# Fitting a minibinder to the strands of a Bacteroides cytoskeletal protein

A surface that mixes small polar side chains, charged groups and tyrosine rings poses an awkward problem: a binder must cover the nonpolar parts while making up for the water it strips from the polar ones. This site, on a polymer-forming cytoskeletal protein from Bacteroides, spread that mixture over strands and adjoining loops.

Target sequence: MFNSKKGIDDKVSNKLTTLSSQSLIKGDCSIDGDMRIDGTIEGNIQCTGKVVIGPEGRINGNISCTHACLHGTIIGDAYVKEELTLKANCVMQGNIYTTKLEIESQAKFNGSCSTNDMNHEVKLLGTIAE

Starting minibinder, 76 residues: SSRLKELAKELMDIEFKYNIIIMGVVDDPEKARKMLKENLEEMKKRGASEEDIKEFKRLARRALRLVKEIKKLKAQ

Predicted complex (target, then binder):
Amino acid sequence: MFNSKKGIDDKVSNKLTTLSSQSLIKGDCSIDGDMRIDGTIEGNIQCTGKVVIGPEGRINGNISCTHACLHGTIIGDAYVKEELTLKANCVMQGNIYTTKLEIESQAKFNGSCSTNDMNHEVKLLGTIAE
Amino acid sequence: SSRLKELAKELMDIEFKYNIIIMGVVDDPEKARKMLKENLEEMKKRGASEEDIKEFKRLARRALRLVKEIKKLKAQ
Repeated sequence: MFNSKKGIDDKVSNKLTTLSSQSLIKGDCSIDGDMRIDGTIEGNIQCTGKVVIGPEGRINGNISCTHACLHGTIIGDAYVKEELTLKANCVMQGNIYTTKLEIESQAKFNGSCSTNDMNHEVKLLGTIAE
Repeated sequence: SSRLKELAKELMDIEFKYNIIIMGVVDDPEKARKMLKENLEEMKKRGASEEDIKEFKRLARRALRLVKEIKKLKAQ
């Protein structure tokens, strides 16, 4: 196993739970650690650490965690204690409550946000055709 | 709001401590109460100490107050 970034990656010591693509959970998930979601969850998610939603990942429900990185789709509210990143081409429909919010170009966000820097509603109109 | 975010952080600290999901039902105080009651029953089934149960009851009352305040702030 390749482990050359030991100094940096060793500081992220939470256990990782992974939901593979084409998997479906109907129900709530509560994880003491980090989570990577490449499948579908119809329910609410709590993680004490970092949540990464992959490009094929879909969440229909609320999420609460310390850090989050969204490549896929969330329909629901996000409560992220420290930092939430909306990656390019993600879809976020709901309200965001976090200390810091980063939004990459081509992210689709419809809802409001509340951050330490400012509290304002951010709406990204419609989908840009292909 | 800044206050809503701070209340949510405190509520998340409680849910993280007990590995439960309150933020998923933060808009519905009655569902939050049901979830907290179910967690208490699970703690008793697992043989939690009287001290742990007393602390959970205290934090559960706090959590319900936080849920009600967050719901109120979100309705503004």

Every judgment of binding here came from a computed assessment of a modelled structure, and nothing was measured.

The binder met the target mainly through helix 1 and the following loop, with a contribution from helix 3. Each round changed the current lead, initially the starting design, and only advantageous changes were carried forward.

## Round 1: methionine 12 to aspartate, isoleucine 21 to tyrosine

This pair was predicted to be severely damaging. Met12 in helix 1 had rested against target Ser64, Tyr79 and Lys81, and loop residue Ile21 against a patch including target Asp28 and Asn44. The variant could not be placed reliably. Burying a charge or crowding the loop might have been responsible.

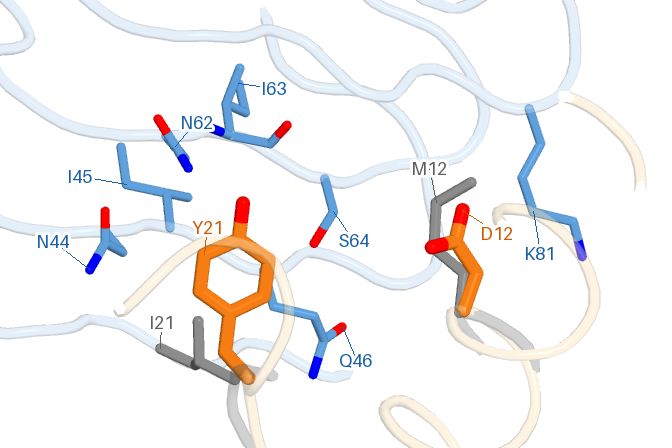
Binder Asp12 and Tyr21 overlaid on the earlier pose near target Asn44, Ser64 and Lys81, with old side chains gray, new ones orange and target residues blue. These views use one predicted model apiece and draw its polar contacts as dashes; only those that persist from model to model count as bonds in the text.

## Round 2: glycine 24 to histidine

Histidine was predicted to be very damaging. The backbone of loop residue Gly24 had hydrogen-bonded to target Asn44, and no convincing complex remained. The loop may have needed glycine's small size or unusual backbone freedom.

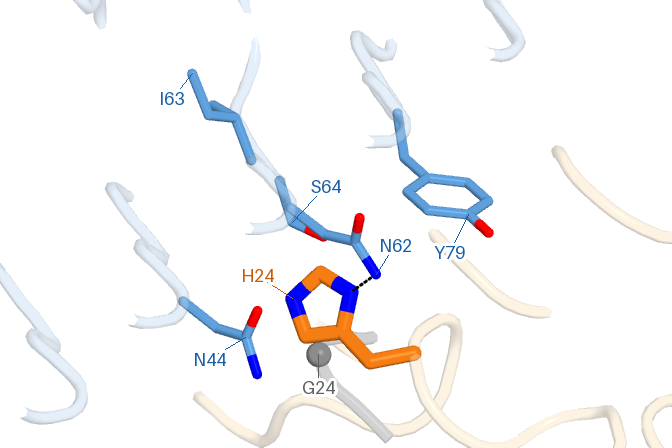
Glycine 24 to histidine, near target Asn44 and Asn62.

## Round 3: valine 26 to tryptophan

The prediction was strongly damaging. Val26, in the binder's loop, had only grazed target Tyr79, yet tryptophan left the binding arrangement uncertain, perhaps because its large ring did not fit.

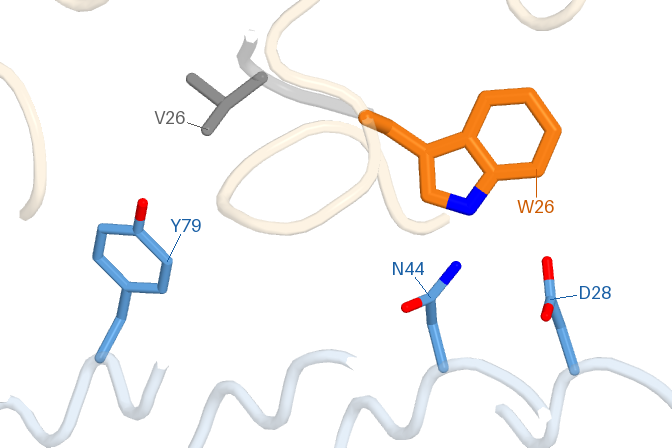
Valine 26 to tryptophan, overlaid on the earlier pose near target Tyr79.

## Round 4: aspartate 13 to glutamate, lysine 74 to phenylalanine

Together these were predicted to be severely damaging. Asp13 in helix 1 had paired with target Lys81, while Lys74 in helix 3 had paired with target Asp77 and hydrogen-bonded to Tyr79. No dependable model emerged. Phenylalanine could not replace lysine's polar bonds, but the longer acid may also have mattered.

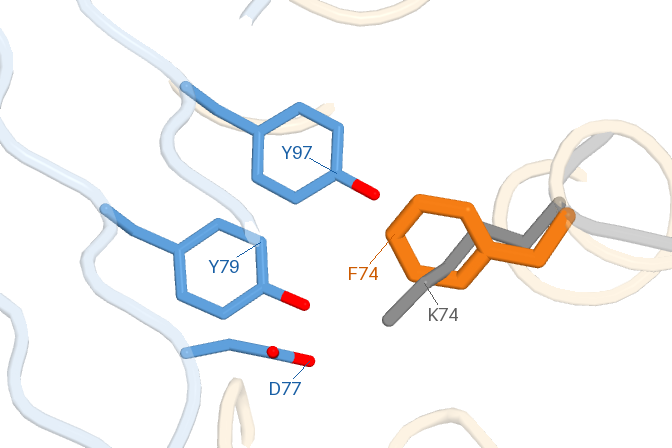
Lysine 74 to phenylalanine, overlaid on the earlier pose near target Asp77 and Tyr79.

## Round 5: alanine 8 to isoleucine

Predicted to be advantageous, this change entered the current lead. Ala8 in helix 1 had scarcely reached target Tyr79, whereas isoleucine lay against both Tyr79 and Tyr97, plausibly filling a hydrophobic gap beside the rings. Binder Lys74 also gained contact with target Tyr97, while binder Lys5 left target Thr98.

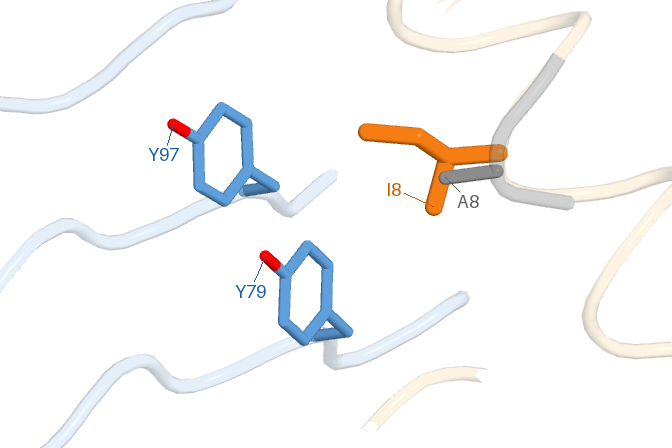
Alanine 8 to isoleucine, beside target Tyr79 and Tyr97.

## Round 6: isoleucine 21 to proline

Proline was predicted to be advantageous and was kept alongside Ile8. Loop residue Ile21 had touched target Asp28, Cys29, Ser30, Asn44 and Gln46, but proline retained only Asp28. The contacts therefore did not explain the gain; proline's ring may have held the loop in a suitable shape.

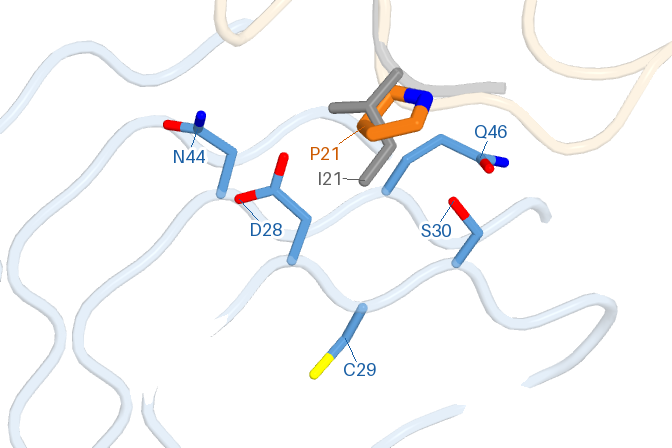
Isoleucine 21 to proline, near target Asp28, Ser30 and Asn44.

## Round 7: isoleucine 8 to alanine, isoleucine 20 to leucine

The combination was predicted to be damaging. Binder Ala8 gave up the packing against the target tyrosines, while loop residue Leu20 skimmed target Ser30 and Gln46 as before. Bonds from binder Ser1 to target Ser114 and binder Lys74 to target Asp77 did not compensate. Round 5 made alanine the likelier cause.

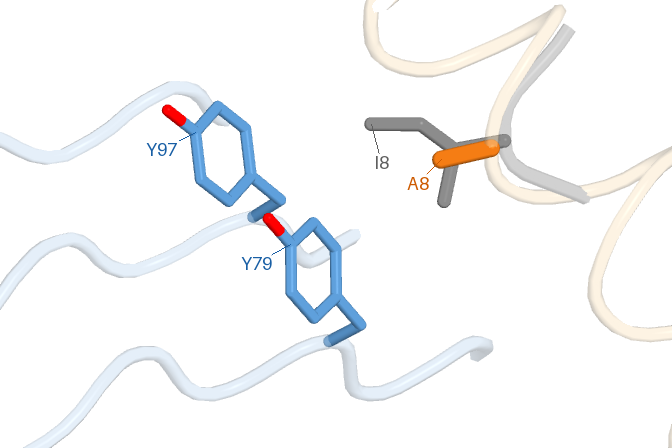
Isoleucine 8 to alanine, beside target Tyr79 and Tyr97.

## Round 8: methionine 12 to glutamine, aspartate 13 to glutamine

These helix 1 changes were predicted to be highly damaging. Met12 had nestled among target Ser64, Cys65, Tyr79 and Lys81, and binder Asp13 had formed a salt bridge to that lysine. The variant found no clear placement, possibly through losing hydrophobicity, charge or both.

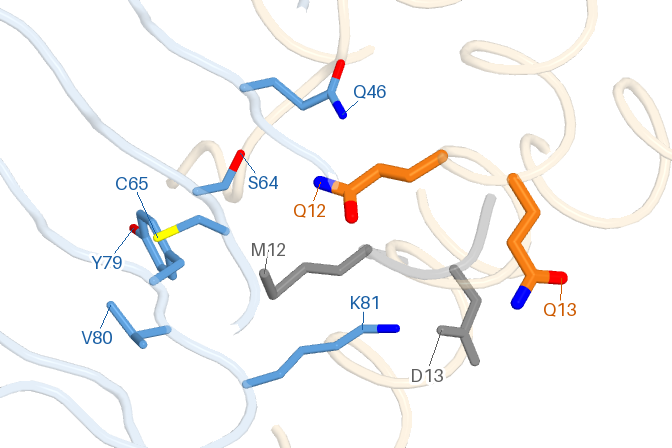
Glutamines at binder positions 12 and 13, overlaid on the earlier pose near target Tyr79 and Lys81.

## Round 9: lysine 5 to alanine, methionine 23 to alanine

Shortening both was predicted to be damaging. In helix 1, Ala5 still met target Asn116. Loop residue Ala23 kept target Tyr79 but lost Ser64 and a backbone hydrogen bond to Asn62. Binder Gly24 took over that bond and Pro21 left target Asp28, suggesting that the loop had shifted.

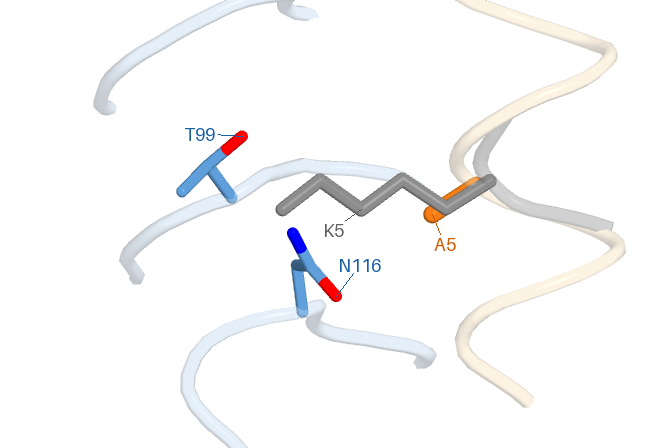
Lysine 5 to alanine, near target Thr99 and Asn116.

## Round 10: isoleucine 20 to histidine

The change came out as damaging in the prediction. Loop residue Ile20 had only brushed target Ser30 and Gln46, and histidine added a backbone hydrogen bond to Gln46. That left the loss unexplained, although isoleucine may have supported the binder's own fold.

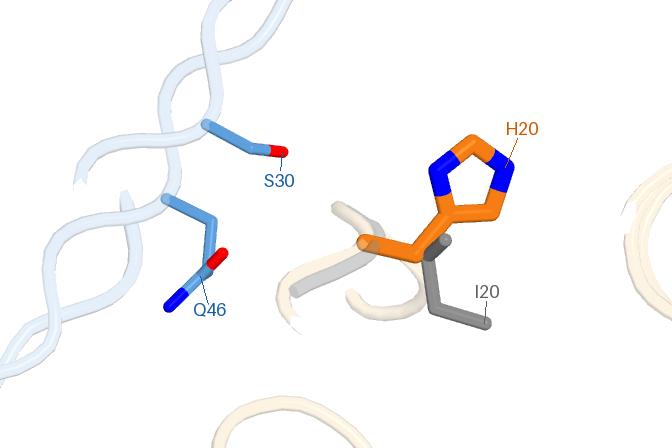
Isoleucine 20 to histidine, near target Ser30 and Gln46.

## Round 11: isoleucine 8 to leucine, glycine 24 to leucine

The two leucines were predicted to be severely damaging. Ile8 in helix 1 had covered the target tyrosines, and loop residue Gly24 had lightly touched target Asn44 and Asn62. No reliable complex was obtained. Bulk at position 24 echoed round 2, though altered branching at position 8 could have contributed.

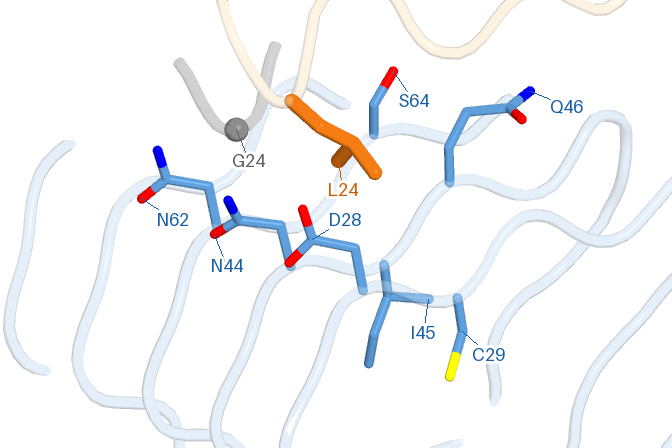
Glycine 24 to leucine, near target Asn44 and Asn62.

## Round 12: methionine 12 to leucine, methionine 23 to alanine

Replacing both methionines was predicted to be very damaging. Leu12 in helix 1 kept target Tyr79 and Lys81 but lost Ser64 and Cys65, and binder Phe16 parted from target Lys81. Loop residue Ala23 behaved as in round 9. The larger penalty here hinted that branched leucine could not match methionine's flexible reach, although that change was not tested alone.

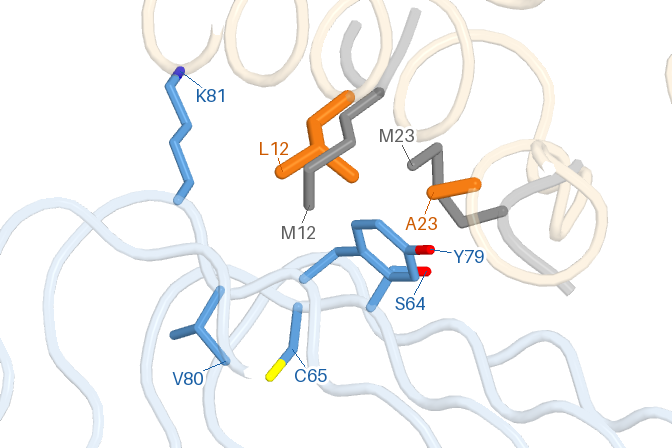
Binder Leu12 and Ala23 replacing methionines, near target Ser64, Cys65 and Tyr79.

## Round 13: phenylalanine 16 to lysine, methionine 23 to glycine

The predicted effect was severely damaging. Phe16 in helix 1 had spanned target Gln46, Cys47, Thr48, Cys65 and Lys81, while loop residue Met23 had leaned on target Ser64 and Tyr79. The variant's placement was uncertain. Lost packing, a looser loop and repulsion from target Lys81 were all plausible causes.

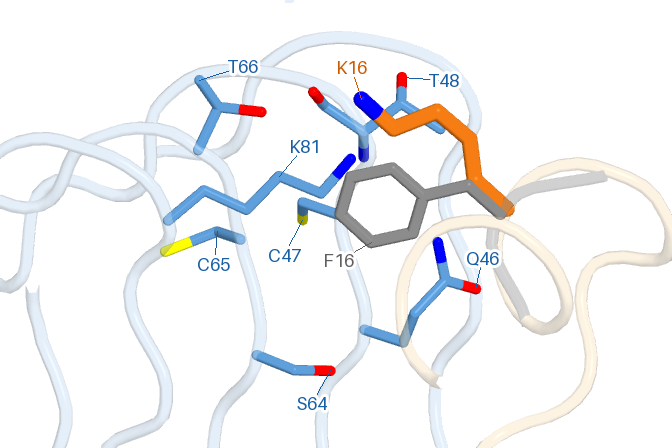
Phenylalanine 16 to lysine, overlaid on the earlier pose near target Cys47, Cys65 and Lys81.

## Round 14: leucine 4 to serine, isoleucine 20 to aspartate

These polar replacements were predicted to be strongly damaging. Position 4 in helix 1 lost its faint contact with target Tyr97, while loop position 20 still skimmed target Ser30 and Gln46. Binder Phe16 and Asn19 lost packing against target Cys47 and Ser30, respectively, suggesting an indirect disturbance.

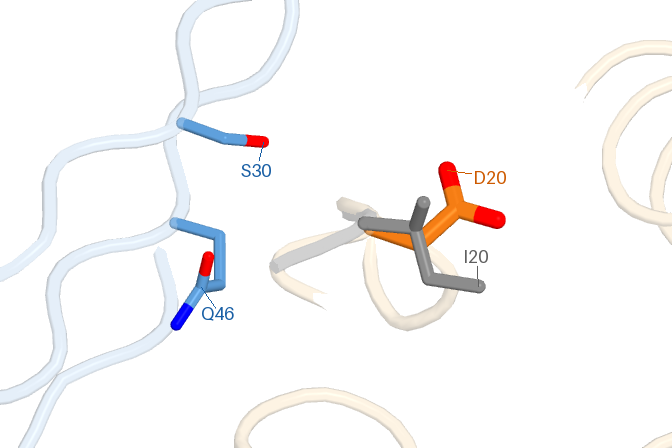
Isoleucine 20 to aspartate, near target Ser30 and Gln46.

## Round 15: lysine 5 to serine, phenylalanine 16 to tryptophan

This helix 1 pair was predicted to be damaging. Ser5 stayed against target Asn116 and added a hydrogen bond to it. Binder Trp16 kept most of phenylalanine's partners but exchanged target Cys47 for Thr66. The larger ring may have fitted less well, or lysine's charge may have been missed.

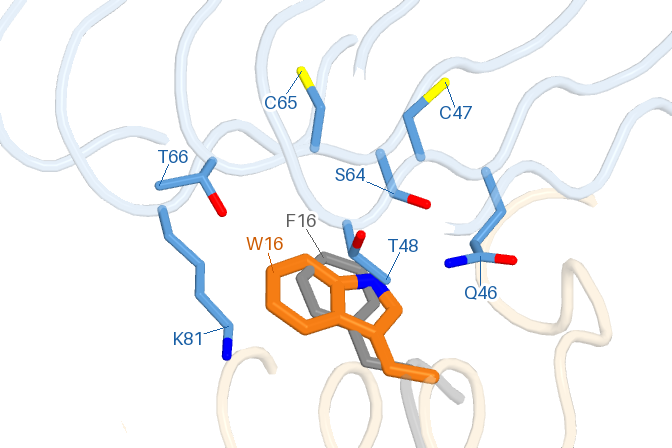
Phenylalanine 16 to tryptophan, near target Cys47, Cys65 and Thr66.

## Round 16: serine 2 to isoleucine

Isoleucine here was predicted to be severely damaging. Binder Ser2 had hardly met target Asn116, so contacts did not explain why no trustworthy complex remained. Serine often stabilizes the beginning of a helix and may have done so for helix 1.

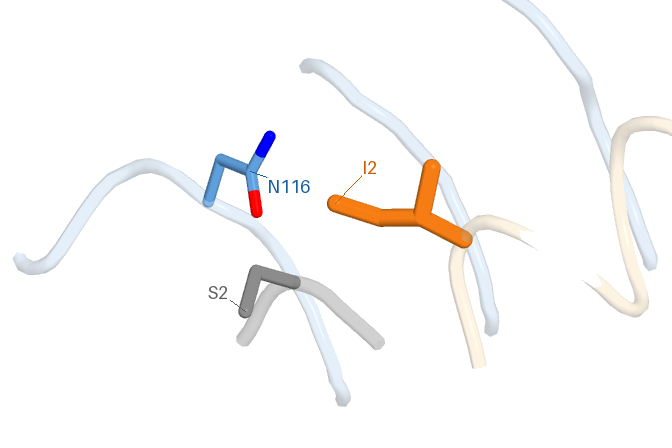
Serine 2 to isoleucine, overlaid on the earlier pose near target Asn116.

## Round 17: lysine 5 to arginine, lysine 9 to asparagine

These helix 1 changes were predicted to be advantageous and joined the current lead. Where Lys5 had touched target Asn116, arginine lay against target Thr98 and hydrogen-bonded to the backbone of Lys81. Binder Asn9 lost lysine's hydrogen bond to target Thr99 and only grazed Lys81. Arginine's long, hydrogen-donating side chain may have helped, but neither change was isolated.

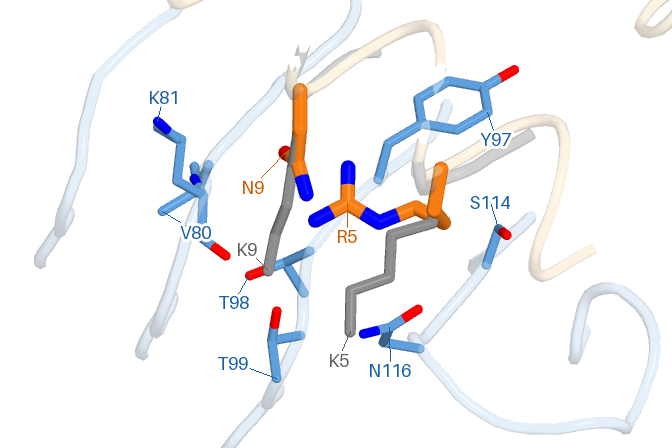
Binder Arg5 and Asn9 replacing lysines, near target Lys81, Thr98 and Thr99.

## What the predictions favored

The best design came from round 17, carried Arg5, Ile8, Asn9 and Pro21, and ranked far above the start in predicted binding.

Final sequence: SSRLRELINELMDIEFKYNIPIMGVVDDPEKARKMLKENLEEMKKRGASEEDIKEFKRLARRALRLVKEIKKLKAQ

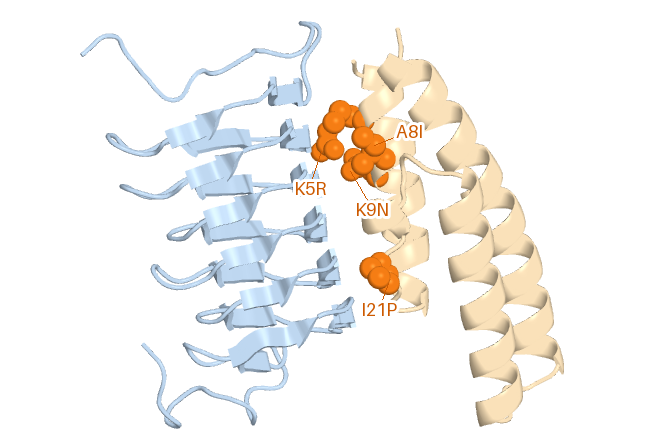
The final complex, with target pale blue, binder pale orange and side chains differing from the start as orange spheres.

The predictions favored a closely fitted hydrophobic center: binder Ile8 against target Tyr79 and Tyr97, flexible methionines at 12 and 23 over target Ser64 and Tyr79, and binder Phe16 beside target Cys47 and Cys65. Polar contacts surrounded it, joining binder Arg5 and Asp13 to target Lys81, binder Glu15 to target Ser64, binder Asn19 to target Ser30, and binder Lys74 to target Tyr79. Among these positions, only 8 was changed alone.

The binder's loop fared best with proline at 21, glycine at 24 and isoleucine at 20. The predictions argued against bulky replacements at 24 or 26, polar ones at 20, isoleucine at 2, and combinations that shortened the central hydrophobic side chains or made them polar.